How do you grip a surface where a small nonpolar patch sits among charged side chains and exposed loop backbone? That is the problem at this site on archaeal 50S ribosomal protein L6. Its strands offer a cysteine, a tyrosine, a threonine and a lysine, while the adjoining loops present isoleucines, histidine, glutamine and arginine. A binder has to cover the greasy parts without stranding polar groups away from water.

Target sequence: MKEEIKKEMELPEGVSATLEGNILIIKGKKGENKRNFVYPGLKIEIVGNKIVMGFMKSTKREKKVISTYEAHINNMIKGVTEPFVYKMKICSGHFPMNVSVNGKKVIVKNFLGEKCPREANLIEGADVKINGTEILITSCSKENAGQTAARIEKLCNIKNKDIRIFQDGIYITEKPKIVFK

Starting minibinder, 71 residues: SEEERIREYIEMFEVLMRRIYKKYGAEEAEEQLERYKNLLREKFRGEARERAIRLAEEFFRELMRYFRENQ

All structures and changes in binding here are computed, with nothing measured in the lab.

At the start, the binder's first helix lays M12, V15 and L16 around target C91, while its second helix reaches the loop bearing target G93 and H94. Each step makes swaps in the best design so far, called the parent.

## Step 1: Y9W+I20Y

Both swaps are in helix 1, where Y9 has no lasting contact with the target and I20 rests against target Q167.

The variant ranks better and becomes the parent. W9 grazes target S92 and G93, and Y20 lies against target R164. Binder Q32 gains a hydrogen bond to target Q167, binder E42 settles against target H94, and binder E28 stops packing against R164, though it pairs with that residue's charge. Aromatic rings make good partners for arginine's flat, positive end, which may explain the gain, but neither swap is tested alone.

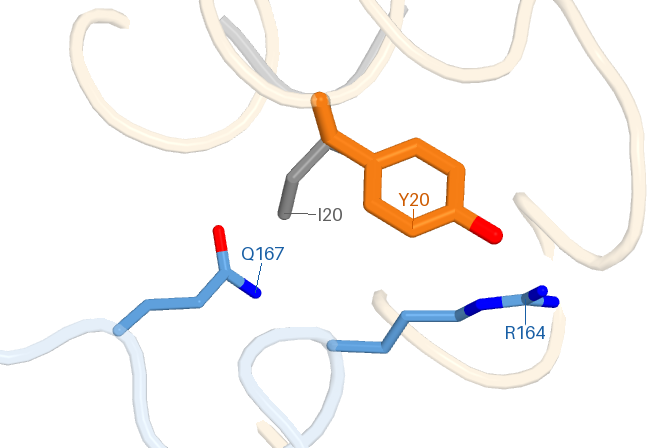
I20Y near target R164 and Q167, with the old side chain gray, the new one orange and target residues blue. Here and below, any dashes link polar atoms that lie close in one sampled model; the text goes by what most predictions agree on, which may be fewer bonds.

## Step 2: V15T+R19K+E28N+K43R

Binder V15 sits among target K89, C91, Y171 and T173, and binder R19 leans on Y171. E28, in the binder's loop, forms a salt bridge with target R164, while K43 in helix 2 hydrogen-bonds to the backbone of target H94.

This set ranks far worse, and no reliable bound arrangement emerges. Though the swaps look conservative, threonine puts a hydroxyl into a packed spot and asparagine removes a charge pair. Either could be costly.

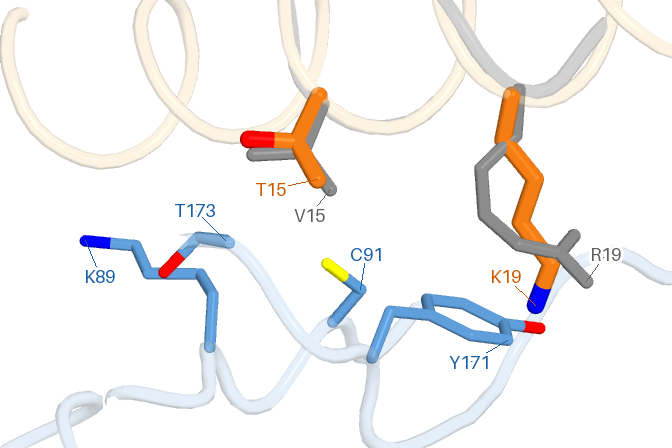
V15T and R19K overlaid on the parent's pose, with target K89, C91, Y171 and T173.

## Step 3: E11Y+V15I

Binder E11 makes a salt bridge with target K89, one helical turn from where V15 meets the target's strands.

Binding is predicted to weaken sharply, and the binder's placement becomes uncertain. Tyrosine gives up the charge pair, and isoleucine's extra carbon may crowd a space that fits valine.

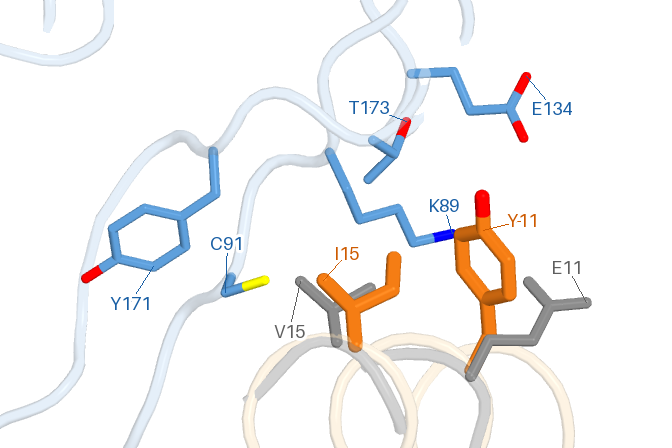
V15I and E11Y on the parent's pose, beside target K89, C91, E134, Y171 and T173.

## Step 4: V15Y+Y24D

Binder V15 occupies the patch around target C91, and Y24, at the end of helix 1, lies against target R164.

The pair ranks far below the parent, with no dependable pose. A tyrosine is probably too bulky at position 15, and aspartate, despite its suitable charge, cannot offer arginine a ring's broad face.

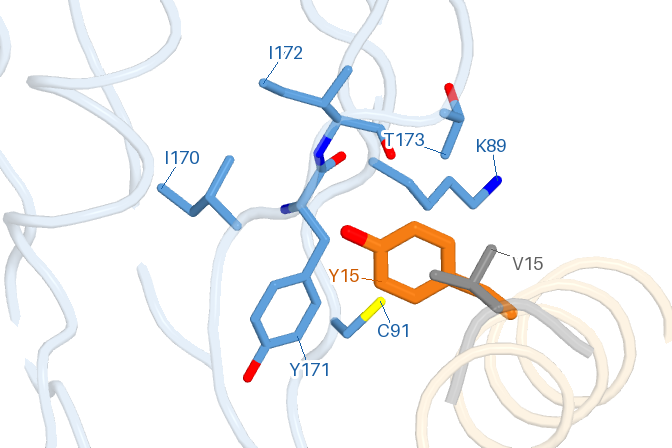
V15Y superimposed on the parent's pose, among target residues including K89, C91, Y171 and T173.

## Step 5: K22R+A29S

Neither K22 in helix 1 nor A29 in helix 2 touches the target consistently.

The result ranks better, so both swaps carry forward. R22 and S29 make no regular contact either, leaving the gain unexplained by the interface.

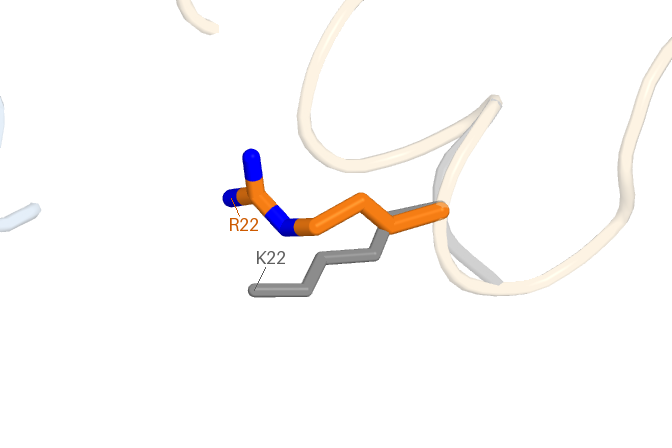
K22R, with no target residue near enough to draw.

## Step 6: M12W+R19H+Y20E+Y24E

Along helix 1, M12 covers target C91 and S92, R19 meets target Y171, and Y20 and Y24 both contact target R164.

Predicted binding is much weaker, and the complex is too uncertain to read. Tryptophan may not fit where flexible methionine does, and the glutamates sacrifice aromatic packing.

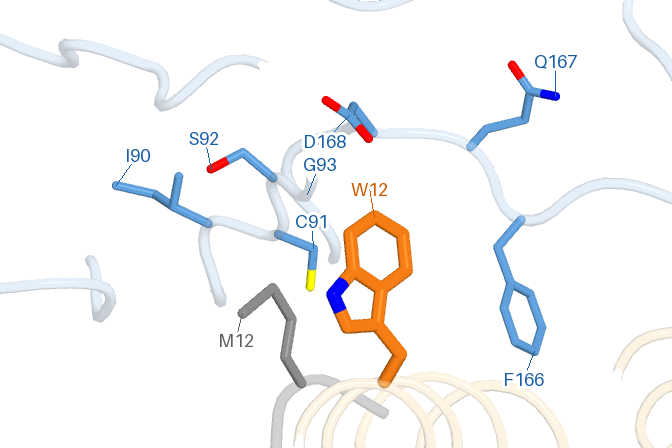
M12W with nearby target residues, including C91, S92, G93 and Q167.

## Step 7: L16H+E27Y+E28M+E42L

Binder L16 nestles against target C91, Q167 and Y171. The binder's E27 and E28 both pair with target R164, and its E42 touches and hydrogen-bonds to target H94.

This variant ranks far worse and has no trustworthy pose. The chemistry is plausibly backwards, with a polar ring in the nonpolar center and uncharged groups replacing acids at the rim.

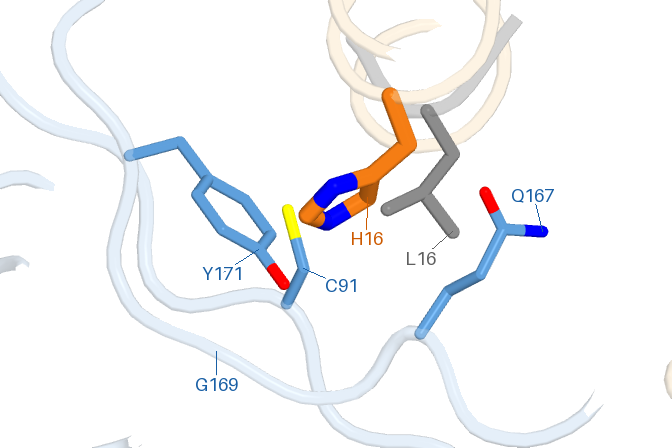
L16H placed on the parent's pose, near target C91, Q167, G169 and Y171.

## Step 8: M17I+L40I

M17 in helix 1 and L40 in helix 2 have no regular partner on the target.

The swaps are predicted to weaken binding greatly. Neither isoleucine engages the target, so contacts give no explanation. Branching close to the backbone might disturb how the binder's helices fit together.

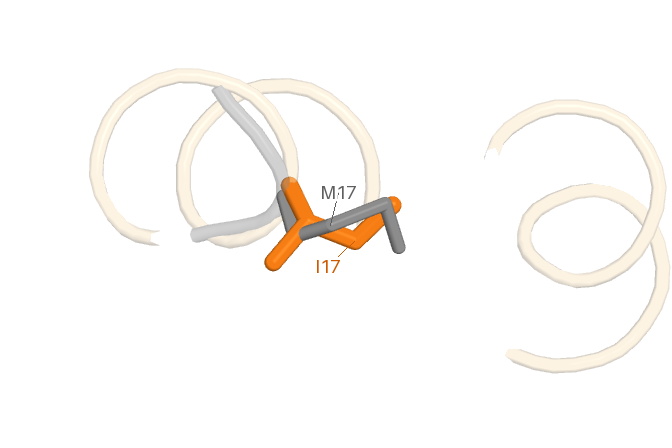
M17I, with no target residue in drawing range.

## Step 9: K23L+Y24N+R35E+L39A

Binder K23 brushes target I163, and binder Y24 rests on target R164. From helix 2, R35 lies against target I165 and L39 against target G93.

The ranking falls a long way, and the binder cannot be placed with confidence. Shorter side chains at 24, 35 and 39 probably leave the target's loops poorly covered.

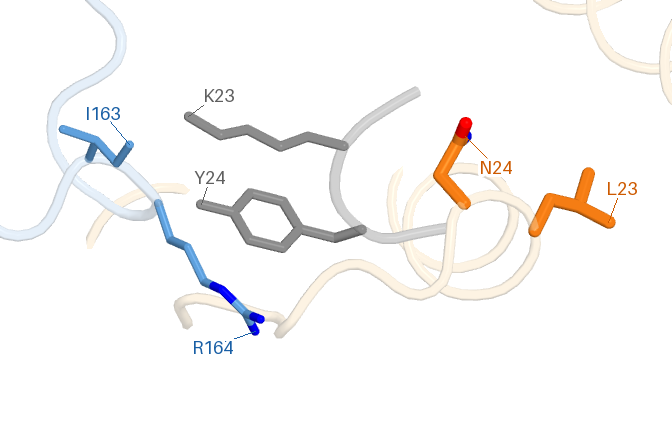
Y24N and K23L overlaid on the parent's pose, with target I163 and R164.

## Step 10: E11T+E27I+E28R+L39G

Binder E11 pairs with target K89 but also sits near the like-charged target E134. Binder E27 and E28 bridge to target R164, and binder L39 covers target G93.

The parent ranks far ahead of this variant, which finds no convincing pose. Likely costs include the lost salt bridges, an arginine facing an arginine, and a helix-loosening glycine.

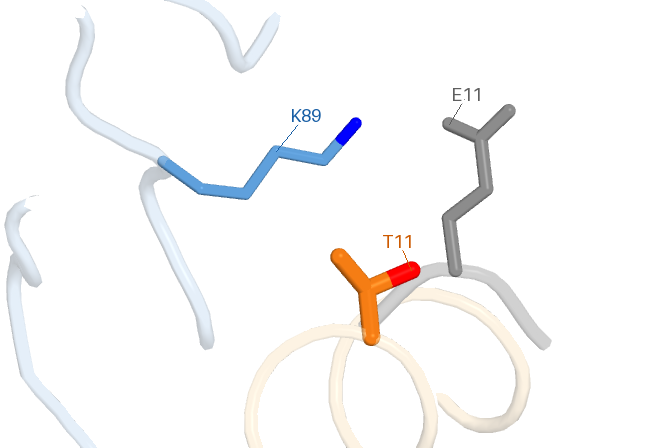
E11T beside target K89.

## Step 11: S1G+M17I

S1 is the binder's first residue and, like M17, makes no sustained target contact.

This pair ranks worse. The replacements also stay off the interface, so the cause is unclear. M17I is shared with step 8, but is isolated in neither.

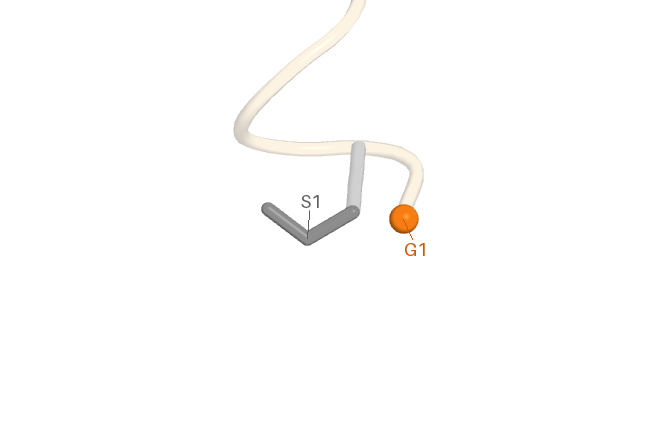
S1G, with no target residue close enough to show.

## Step 12: E28K+K43I

Binder E28 pairs with target R164, while binder K43 lies along target H94 and hydrogen-bonds to its backbone.

A large loss of binding is predicted, with no well-defined complex. Lysine at 28 would be expected to repel the arginine, and isoleucine's side chain cannot donate a hydrogen bond.

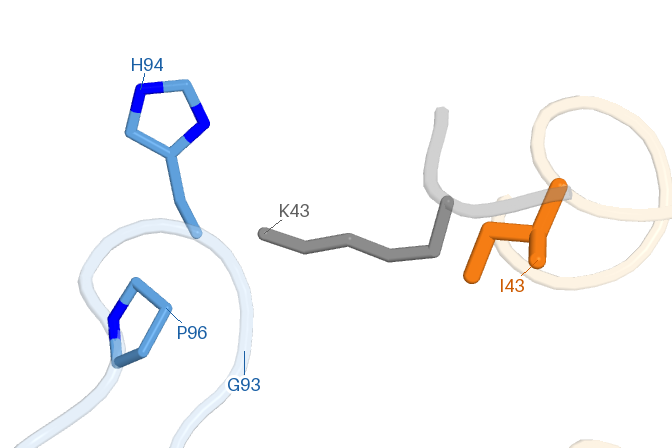
K43I near target G93, H94 and P96.

## Step 13: E11A+L16V+Y24G+E28A

In the parent, E11 bridges to target K89, L16 fills the space by target C91, Q167 and Y171, and Y24 and E28 hold target R164.

The combination ranks much worse, and its pose is unreliable. Every swap shrinks a contacting side chain, presumably stripping away packing and charge pairing together.

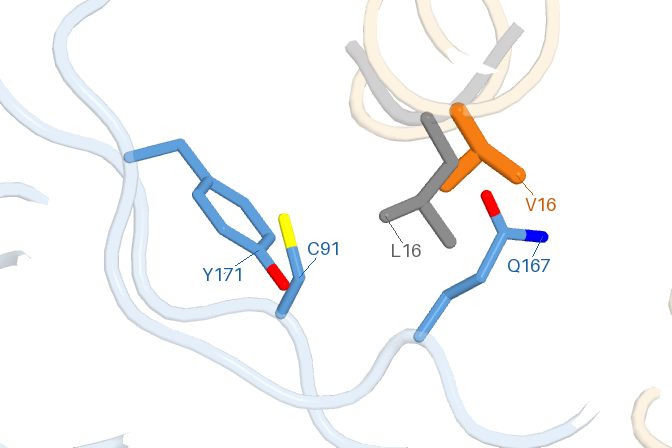
L16V on the parent's pose, with target C91, Q167 and Y171.

## Step 14: E11M+R19K

Binder E11 lies near both its partner, target K89, and the acidic target E134. Binder R19 rests on target Y171.

These swaps are predicted to weaken binding severely, leaving no credible pose. Any relief from repulsion by E134 seems outweighed by losing the salt bridge, arginine's flat contact with the ring, or both.

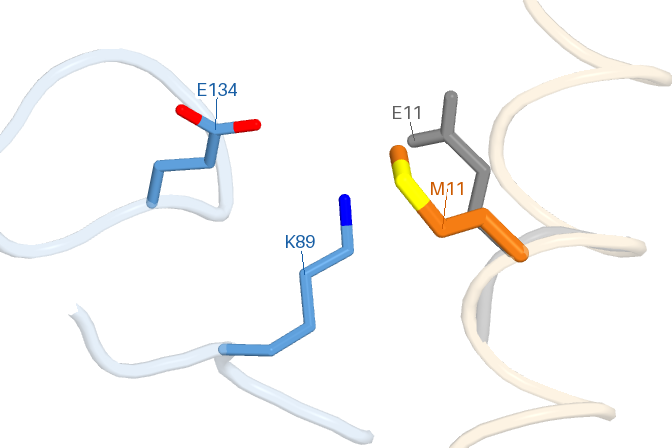
E11M superimposed on the parent's pose, near target K89 and E134.

## Step 15: S1G+M17I+L40I+F59L

None of binder S1, M17, L40 or F59, the last in helix 3, keeps in contact with the target.

The variant ranks better and takes over as parent. The new residues remain off the interface, but binder Y36 now packs against target Q167, while binder Q32 loses its hydrogen bonds to Q167 and the backbone of target R164.

Three of these swaps fare badly in steps 8 and 11. Perhaps the smaller L59 makes room for the isoleucines and lets helix 2 settle differently. F59L is never tested separately, though, so the credit belongs to the combination.

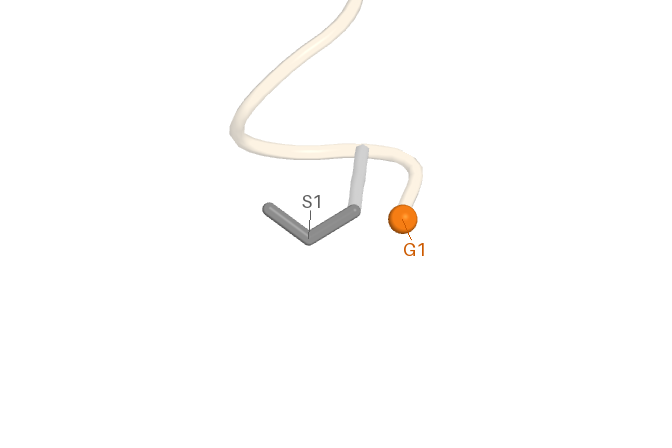
S1G at the start of the binder chain, with no target residue near enough to appear.

## Step 16: L16W+A26S+E28G+E57D

Binder L16 contacts target C91, Q167 and Y171, with a backbone hydrogen bond to Q167, and binder E28 pairs with target R164. A26 in the binder's loop and E57 in helix 3 have no stable target contacts.

This set ranks far worse. W16 lies against target I165, F166 and Q167, giving up C91 and Y171, and G28 makes no salt bridge. S26 and D57 remain uninvolved. Helix 2 also loses the hydrogen bond from Y36 to target Q167 and the packing of L39 and E42 against target G93 and H94. The bulky tryptophan may be levering the binder out of position.

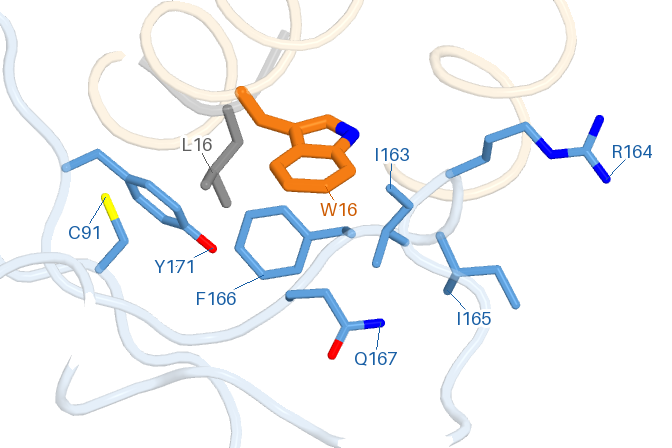
L16W among target residues including C91, I165, F166, Q167 and Y171.

## Step 17: K23H+E28M

Binder K23 only skims target I163, whereas binder E28 has its salt bridge to target R164.

Modelled binding drops steeply. Neither replacement holds on to the target, and binder Y36 loses both its packing and its hydrogen bond with target Q167. The missing charge pair is the likelier cause, although K23H may contribute.

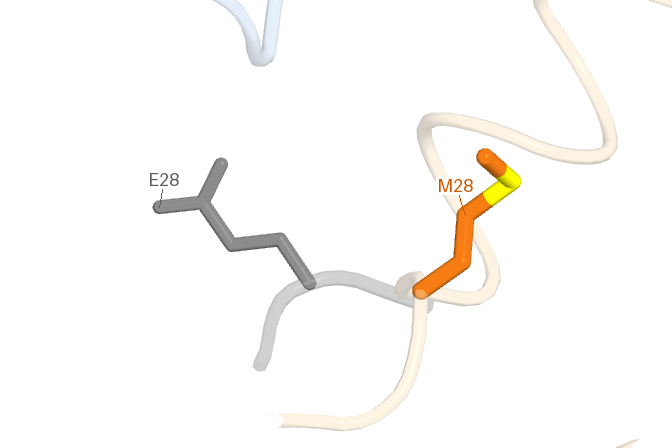
E28M with the parent laid onto the variant's pose and no target residue close enough to draw.

## Step 18: Y20D+Y24W+R35W+Y36N

Binder Y20 and Y24 lie against target R164. Binder R35 hydrogen-bonds to that arginine's backbone and touches target I165, while binder Y36 both packs against and hydrogen-bonds to target Q167.

The variant ranks far worse, with no clear bound geometry. The small replacements probably lose ring packing, and the tryptophans may not fit or reproduce the old interactions.

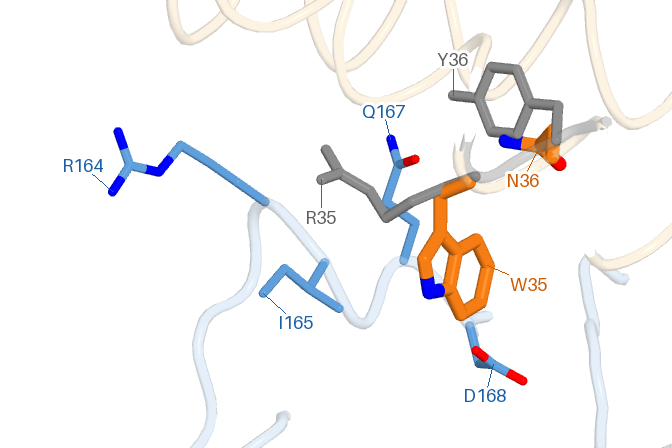
R35W and Y36N overlaid on the parent's pose, with target R164, I165, Q167 and D168.

## What this target wants

The best design comes from step 15 and ranks far better than the start. It carries S1G+Y9W+M17I+I20Y+K22R+A29S+L40I+F59L, and its interface is predicted with confidence.

Final sequence: GEEERIREWIEMFEVLIRRYYRKYGAEESEEQLERYKNLIREKFRGEARERAIRLAEELFRELMRYFRENQ

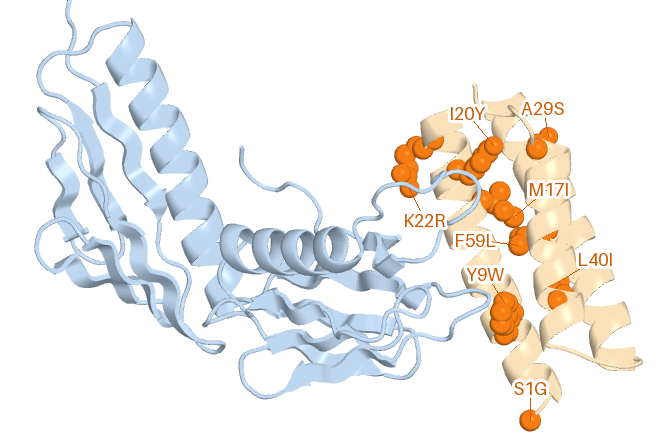
The final complex, with the target pale blue, the binder pale orange and side chains that differ from the start as orange spheres.

The predictions favor a helix with moderately sized nonpolar side chains, M12, V15 and L16, over the patch around target C91. Beside them, an acid at binder position 11 pairs with target K89, and an arginine at 19 rests on target Y171. Target R164 is best served by aromatic rings at binder positions 20 and 24 plus an acid at 28.

The target's loops take a mix of packing and hydrogen bonds. Binder R35 and Y36 engage target R164, I165 and Q167, binder W9 and L39 cover target G93, and binder E42 and K43 hold target H94.

The predictions disfavor variants that enlarge, shrink or add polarity to the central side chains, remove the acids at 11 or 28, or trim the residues covering the loops. Since the swaps always come in groups, these are patterns rather than single-residue rules. Positions away from the interface matter too, and are best judged in combination.